# A helical minibinder against a bacterial restriction endonuclease

The target is a restriction endonuclease from Alphaproteobacteria. The binding site lies near its N-terminus, where loops adjoin a helical surface made largely of alanine, leucine and valine, with a few charged side chains.

Target sequence: MPDFLPDVPVDALLAALLAAPGNEVKTGKFDSPESSSALAINAFGWFLNRPDLFPMLPGGMGQVREVRVEAEMRFPWDGGKHPFMDAVLVTDRYLIGVESKRYEPFRPLKTNKFGENFDRKAWGEKMEGYTRLRRTHANGARRFGCLDDAELVKDAYGLRTQAHQLRLRPVLLYLYAEPTAWANGKPVDPAKIAAHRADVALFSESVAGDEVEFVPMDWGQMLAMWGRGKMALADHAGRVAQRFGPL

Starting sequence of the 63-residue binder: SRELYRQLKKDEKAFEIFLELIDEFRKTGDLEAYERKTRETGLSPDSIQAILKFVEFVAEFKR

Structure prediction before any mutation:
């Protein structure tokens, strides 16, 4: 039985997890002490009934009016696999897709390929940074050792597609942890933490100025922002840190 | 809302049966089979009612 934090809408969160691909509840992955899905859905799921408590986002993005979890951001074609964002934040002008990472950058990267439909779509001049990253990845160049560049490019394409339909500006919020230890207490290699930071900077530079704004943030920064919010939100941030730390 | 969570937290076997029922429903889209099989589980009336009511969350997403 999955364990959920206080004051989250458990039945709705469970429905979202069961509807998403991968079926992490049935496989037991959701119950893993290192689960990134458990972190994300508990942290952001708290806002499903309280989107107005999400702090004002920097960069003029405005007040969050809706929070979704496990939200599909479909490509402009039928069939195949489509990205599921861990969370989506909607403001008056922005569609913000949250891709949350916990221990994944410190494990070996899995193979992640682009199907033929990505070449058939003209993504436009305002996506050239992401498209160059796709082409470089498809040609076999390994520019990123810790960061999953193919996944983030796919997230950006899905977000761009959905944002156009909604007449919103797309943002890819890359929310990553920097844990000091694995669940068994062994230290996470500091060299991999540093390598991941370098990957984040390289990805940011590569897509700077594209229409999908790439916004990296670590979980420490996010929880600090929530900790400066209203008392109920600060208490929630403390529970997230206690349950899912070190972050 | 914690109705299903509260009810099935008491019985890990009931939760496992629920997961199989939902997994089949996701693959088939067959709501009638979900409801029939849920009633045939031999679970308590409260567990059966909670599982049947949960379909409103999943069926609503698929319309």
């Amino acid at each position: 039985m999955p364990d959920f934090l206080p004051d989250v809408p458990v039945d709705a969160l469970l429905a979202a997890l069961l509807a998403a691909p991968g079926n992490e509840v049935k496989t037991g992955k959701f119950d893993s002490p290192e689960s990134s899905s458990a972190l994300a859905i508990n942290a952001f799921g708290w806002f499903l009934n309280r989107p107005d408590l999400f702090p004002m986002l920097p960069g003029g993005m405005g007040q969050v009016r809706e929070v979704r979890v496990e939200a599909e951001m479909r490509f402009p074609w039928d069939g195949g696999k489509h990205p599921f964002m861990d969370a989506v934040l909607v403001t008056d002008r922005y569609l913000i897709g949250v891709e949350s990472k916990r221990y994944e950058p410190f494990r070996p990267l899995k193979t992640n390929k682009f199907g033929e439909n990505f070449d058939r779509k003209a993504w436009g001049e305002k996506m050239e940074g992401y498209t160059r990253l796709r082409r470089t990845h498809a040609n076999g160049a390994r520019r990123f050792g810790c960061l999953d560049d193919a996944e983030l490019v796919k997230d950006a394409y899905g977000l761009r597609t959905q944002a156009h339909q909604l007449r919103l500006r797309p943002v890819l919020l890359y929310l990553y942890a920097e844990p000091t230890a694995w669940a068994n207490g062994k230290p996470v290699d500091p060299a991999k933490i540093a390598a991941h930071r370098a990957d984040v900077a390289l990805f940011s530079e590569s897509v700077a100025g594209d229409e999908v704004e790439f916004v990296p943030m670590d979980w420490g920064q996010m929880l600090a922002m929530w900790g400066r919010g209203k008392m109920a939100l600060a208490d929630h941030a403390g529970r997230v840190a206690q349950r899912f730390g070190p972050l | 809302s914690r109705e299903l969570y509260r009810q099935l937290k008491k019985d890990e076997k009931a939760f496992e049966i629920f997961l199989e029922l939902i997994d089949e429903f996701r693959k088939t889209g067959d709501l009638e089979a979900y409801e029939r099989k849920t009633r045939e589980t031999g679970l308590s009336p409260d567990s059966i009612q909670a599982i049947l009511k949960f379909v409103e969350f999943v069926a609503e997403f698929k319309r």

All structures and outcomes here are computed predictions, and binding has not been measured. Each trial makes one mutation in the parent sequence, meaning the best design up to that point, and is compared with it.

## Helices 1 and 2

Trial 1 changes L to D at position 8 in helix 1, where the leucine only grazes target M1. The variant is expected to be a far weaker binder and is dropped. It cannot be placed reliably on the target. So slight a contact hardly explains this, and the leucine may instead support the binder's own packing.

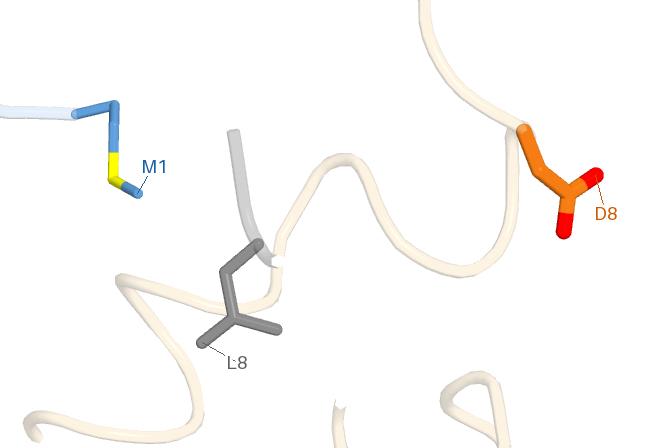
L to D at position 8, overlaid on the parent's pose near target M1, with the old side chain gray, the new one orange and target residues blue. Here and below, any dashes link polar atoms that lie close in one sampled model; a bond that most other predictions lack is treated as absent in the text.

Binder L19, in helix 2, rests against target V25, and trial 2 changes L to S at this position. The mutation is predicted to impair binding severely, so leucine stays. No dependable bound arrangement emerges. Serine is probably too small and polar to cover the valine.

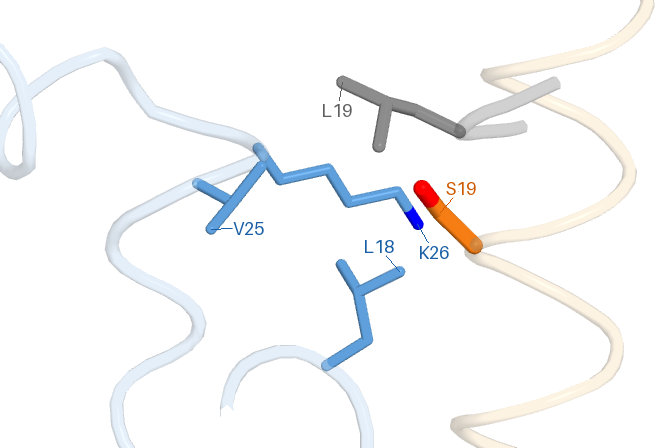
L to S at position 19, with target L18, V25 and K26.

Trial 3 changes Y to K at position 5. The tyrosine lies against target M1, F4 and V10, hydrogen-bonds to the backbone of P2, and bonds through its own backbone to D11. A much weaker binder is expected, and the parent sequence stands. The variant's placement is uncertain, but a flexible, charged lysine seems a poor substitute for a ring among nonpolar neighbours.

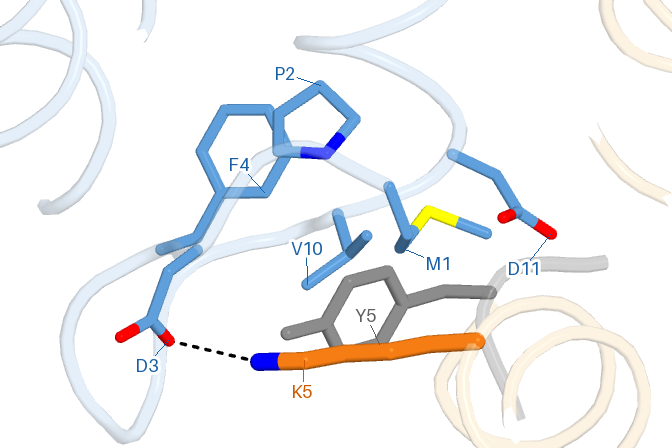
Y to K at position 5, with target M1, P2, F4, V10 and D11.

In trial 4 the mutation is R to K at position 26, where arginine touches target L18 and A19 and hydrogen-bonds to both backbones. This is predicted to improve binding and is carried forward. The lysine bonds to the backbones of target L18 and A20 and still touches L18, while binder L19 gains contact with the target's K26. A compact amino group may fit these backbone carbonyls better than arginine's broad guanidinium.

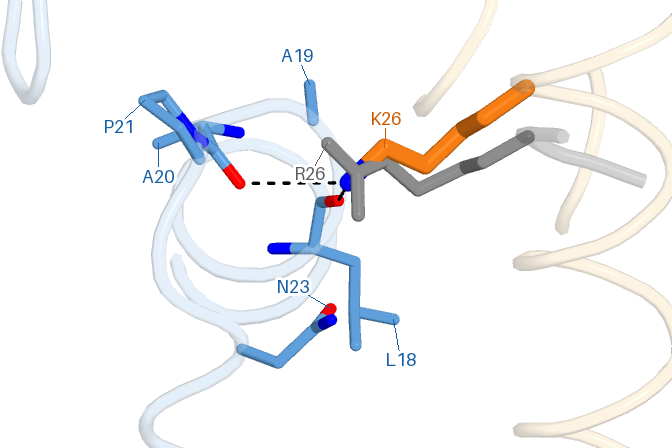
R to K at position 26, with target L18, A19, A20 and N23.

## Helix 4 and the binder's N-terminus

Trial 5 changes F to Y at position 61 in helix 4, whose ring covers target A12, A15 and A16. The variant is expected to be a weaker binder and is set aside. Tyrosine keeps only A16 of these and reaches target V69, hydrogen-bonding to its backbone. The new bond apparently does not repay the lost cover over the alanines.

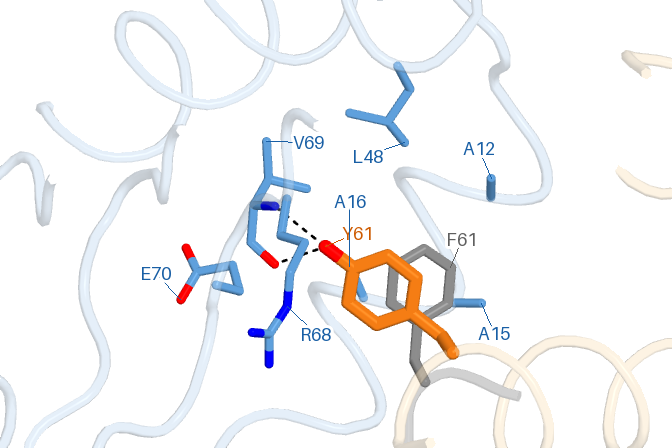
F to Y at position 61, with target A12, A15, A16 and V69.

Binder R2 sits in the loop before helix 1 and touches target V10. Trial 6 changes R to D at position 2. Binding is predicted to improve greatly, and this variant becomes the parent sequence. Aspartate still touches target V10, and binder S1 gains a backbone-to-backbone hydrogen bond with that valine. Aspartate often caps the start of a helix, so it may steady this segment for backbone pairing.

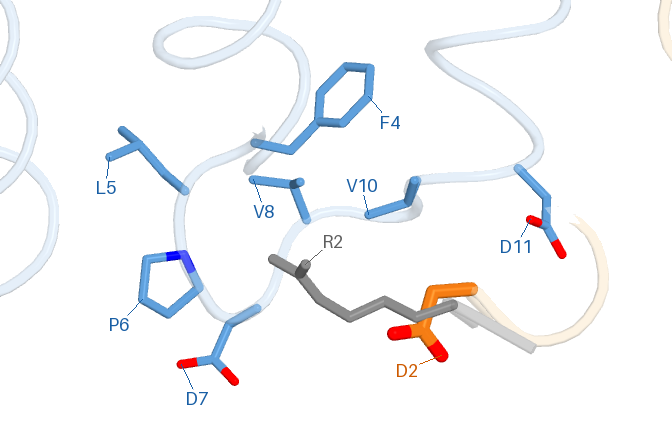
R to D at position 2, with target L5, V8, V10 and D11.

Trial 7 changes F to Y at position 54, a helix 4 residue lying against target D11 and L14. The mutation is predicted to impair binding and is not kept. Tyrosine retains both contacts and adds target A15, and both it and binder S1 gain hydrogen bonds to D11. However, binder Y5 loses target F4, which suggests that accommodating the hydroxyl has a cost.

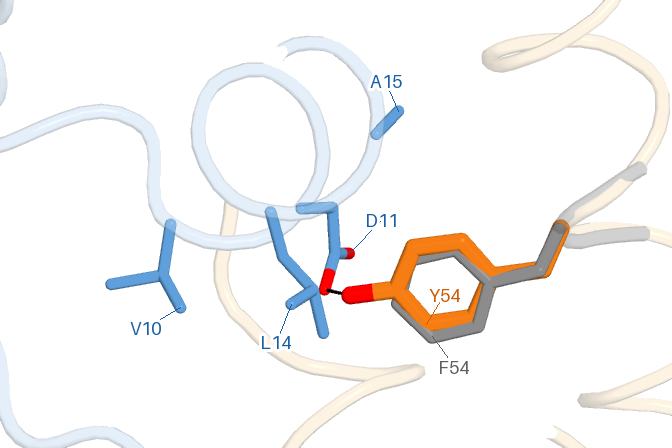
F to Y at position 54, with target V10, D11, L14 and A15.

## Beside the target's first residue

Trial 8 changes L to Y at position 8, again replacing the leucine that brushes target M1. The expected result is a far weaker binder, and leucine is retained. No reliable placement is found. With both a small acid and a large aromatic faring badly, this position probably needs leucine's shape as well as its nonpolar character.

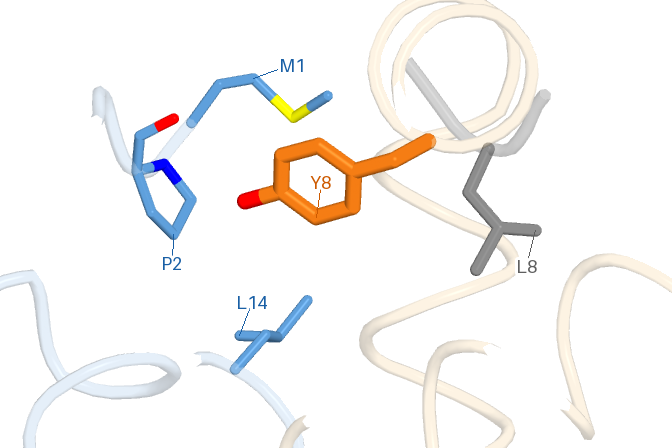
L to Y at position 8, overlaid on the parent's pose, with target M1, P2 and L14.

The binder's neighbouring K9 leans on target M1, and trial 9 changes K to Y at position 9. This is predicted to impair binding greatly, leaving the parent sequence unchanged. Tyrosine touches the same methionine, so the contacts do not explain the result.

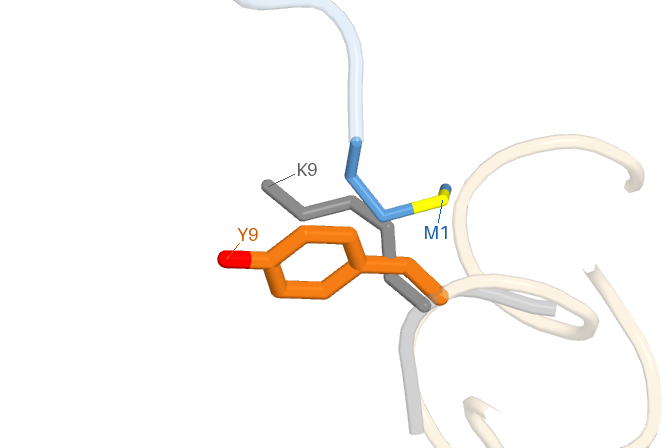
K to Y at position 9, with target M1.

## The faces of helices 4 and 2

Trial 10 changes K to M at position 62 in helix 4, where lysine meets target A19. The variant is expected to be a stronger binder, and the mutation is kept. Methionine meets the same alanine. Its uncharged side chain is plausibly a better partner for a methyl group.

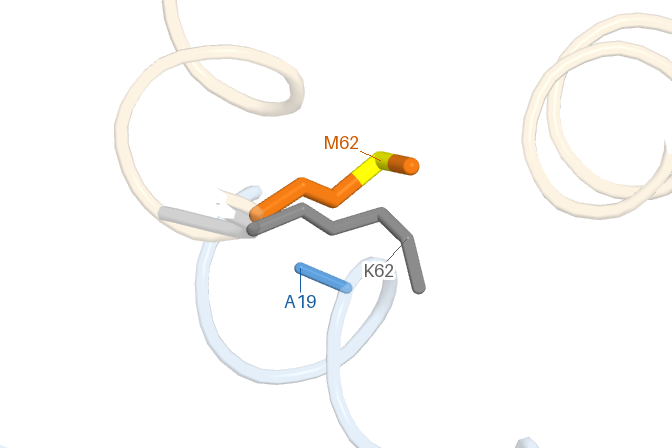
K to M at position 62, with target A19.

In trial 11, F to R at position 15 replaces a helix 2 ring nestled against target M1, P2 and V25. Predicted binding is severely impaired, so phenylalanine remains. Arginine keeps only M1. Binder E3 also loses its backbone hydrogen bond to target D11, and binder Y5 loses target L14. A charge in this nonpolar patch seems to unsettle helix 1 as well.

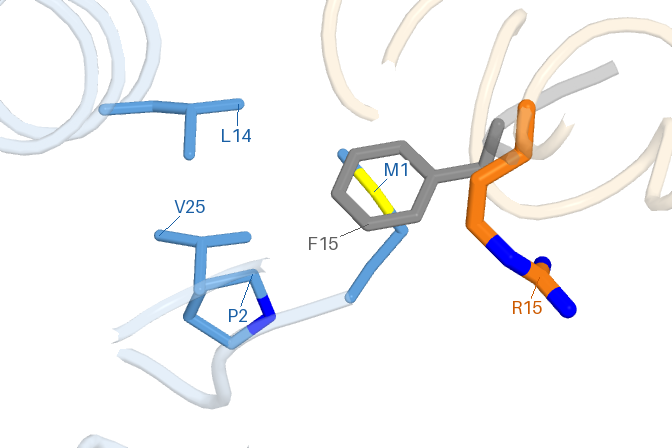
F to R at position 15, with target M1, P2, L14 and V25.

## Around target D11

Trial 12 changes F to L at position 57 in helix 4, where the ring now touches target A15. The mutation is predicted to improve binding and joins the parent sequence. Leucine lies against target D11 instead. The smaller side chain may let the helices fit together more comfortably.

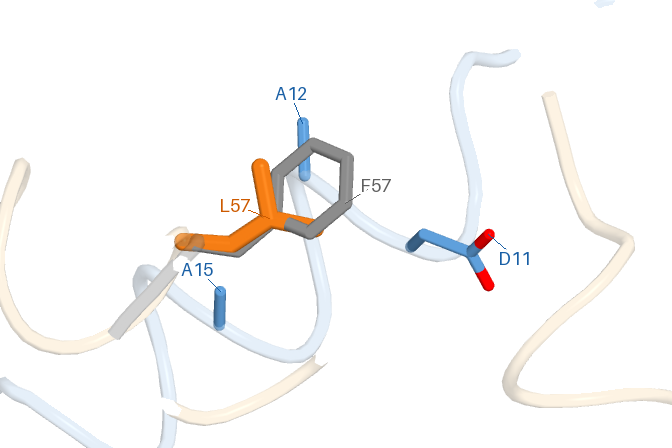
F to L at position 57, with target D11, A12 and A15.

Trial 13 repeats F to Y at position 54, now with binder L57 and M62 present. The phenylalanine still contacts target D11 and L14. Once more a weaker binder is expected, and the mutation is dropped. Tyrosine keeps both contacts, and it and binder S1 again gain hydrogen bonds to D11. Binder Y5 keeps target F4 this time, so that contact cannot explain both trials. A likelier shared cause is the cost of removing water from the hydroxyl.

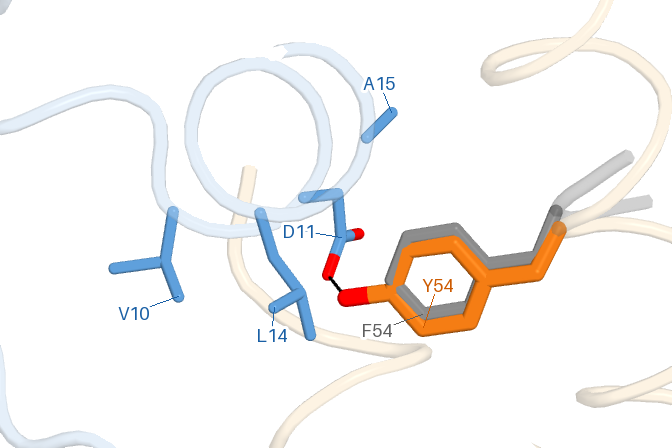
F to Y at position 54, with target V10, D11, L14 and A15.

Trial 14 changes Y to I at position 5. The tyrosine now touches target M1, P2, F4, V10 and L14 and retains its hydrogen bonds to P2 and D11. The change is predicted to impair binding, and tyrosine stays. Isoleucine preserves M1, V10, L14 and the backbone bond to D11 but gives up P2 and F4, while binder K26 loses target A19. Considered alongside the larger setback with lysine, this suggests that nonpolar bulk does part of tyrosine's job, with the ring and hydroxyl supplying more.

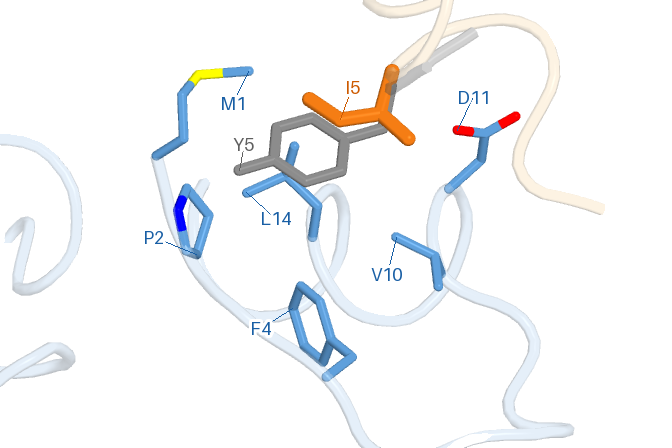
Y to I at position 5, with target M1, P2, F4, V10, D11 and L14.

Trial 15 changes L to G at position 57, where leucine rests on target D11. The variant is expected to be a much weaker binder and is discarded. Glycine scarcely reaches target A15. Binder F54 and F61 pick up contacts, but binder S1 loses its backbone bond to target V10, and binder L4 and Y5 lose their packing against target D11 and L14, respectively. Removing the side chain probably shifts the interface, and glycine may also loosen helix 4.

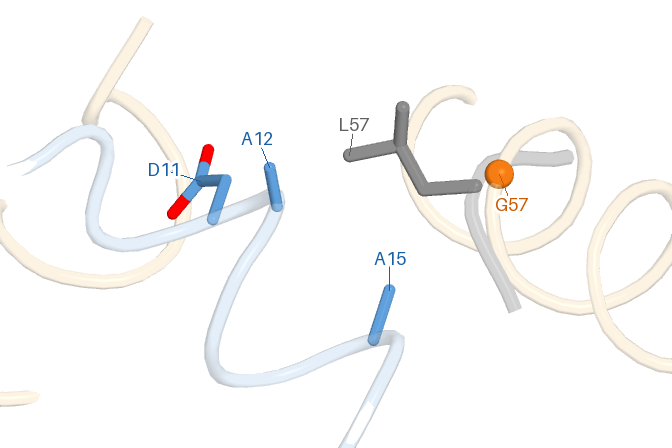
L to G at position 57, with target D11, A12 and A15.

## The whole interface

The best design in the series comes from trial 12 and is expected to be a far stronger binder than the start. It combines R to D at position 2, R to K at position 26, F to L at position 57 and K to M at position 62.

Final sequence: SDELYRQLKKDEKAFEIFLELIDEFKKTGDLEAYERKTRETGLSPDSIQAILKFVELVAEFMR

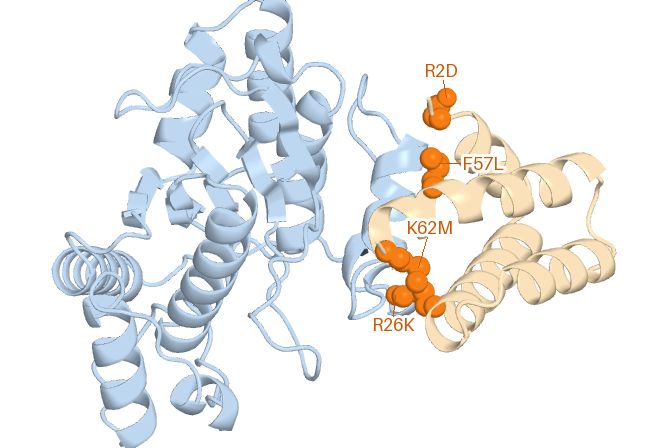
The final complex, with the target pale blue, the binder pale orange and the side chains that differ from the start as orange spheres.

The predictions favor a binder that covers the target's nonpolar surface with tyrosine at position 5, phenylalanine at 15 and leucine at 19. In helix 4, they favor phenylalanine at 54 and 61, a medium-sized leucine at 57 and methionine at 62.

At the edges, they prefer aspartate at binder position 2, in a segment whose backbone bonds to target V10 and D11, and lysine at 26, which bonds to the target's backbone. Binder D23 adds a hydrogen bond to target N23 and a salt bridge to target K26, although no trial tests it.

The changes to avoid, by these predictions, are charged or small polar residues at binder positions 5, 15 and 19, glycine at 57, and tyrosine at 54 or 61, despite its extra hydrogen bonds. Binder L8 and K9 are also best retained, even though they touch little of the target.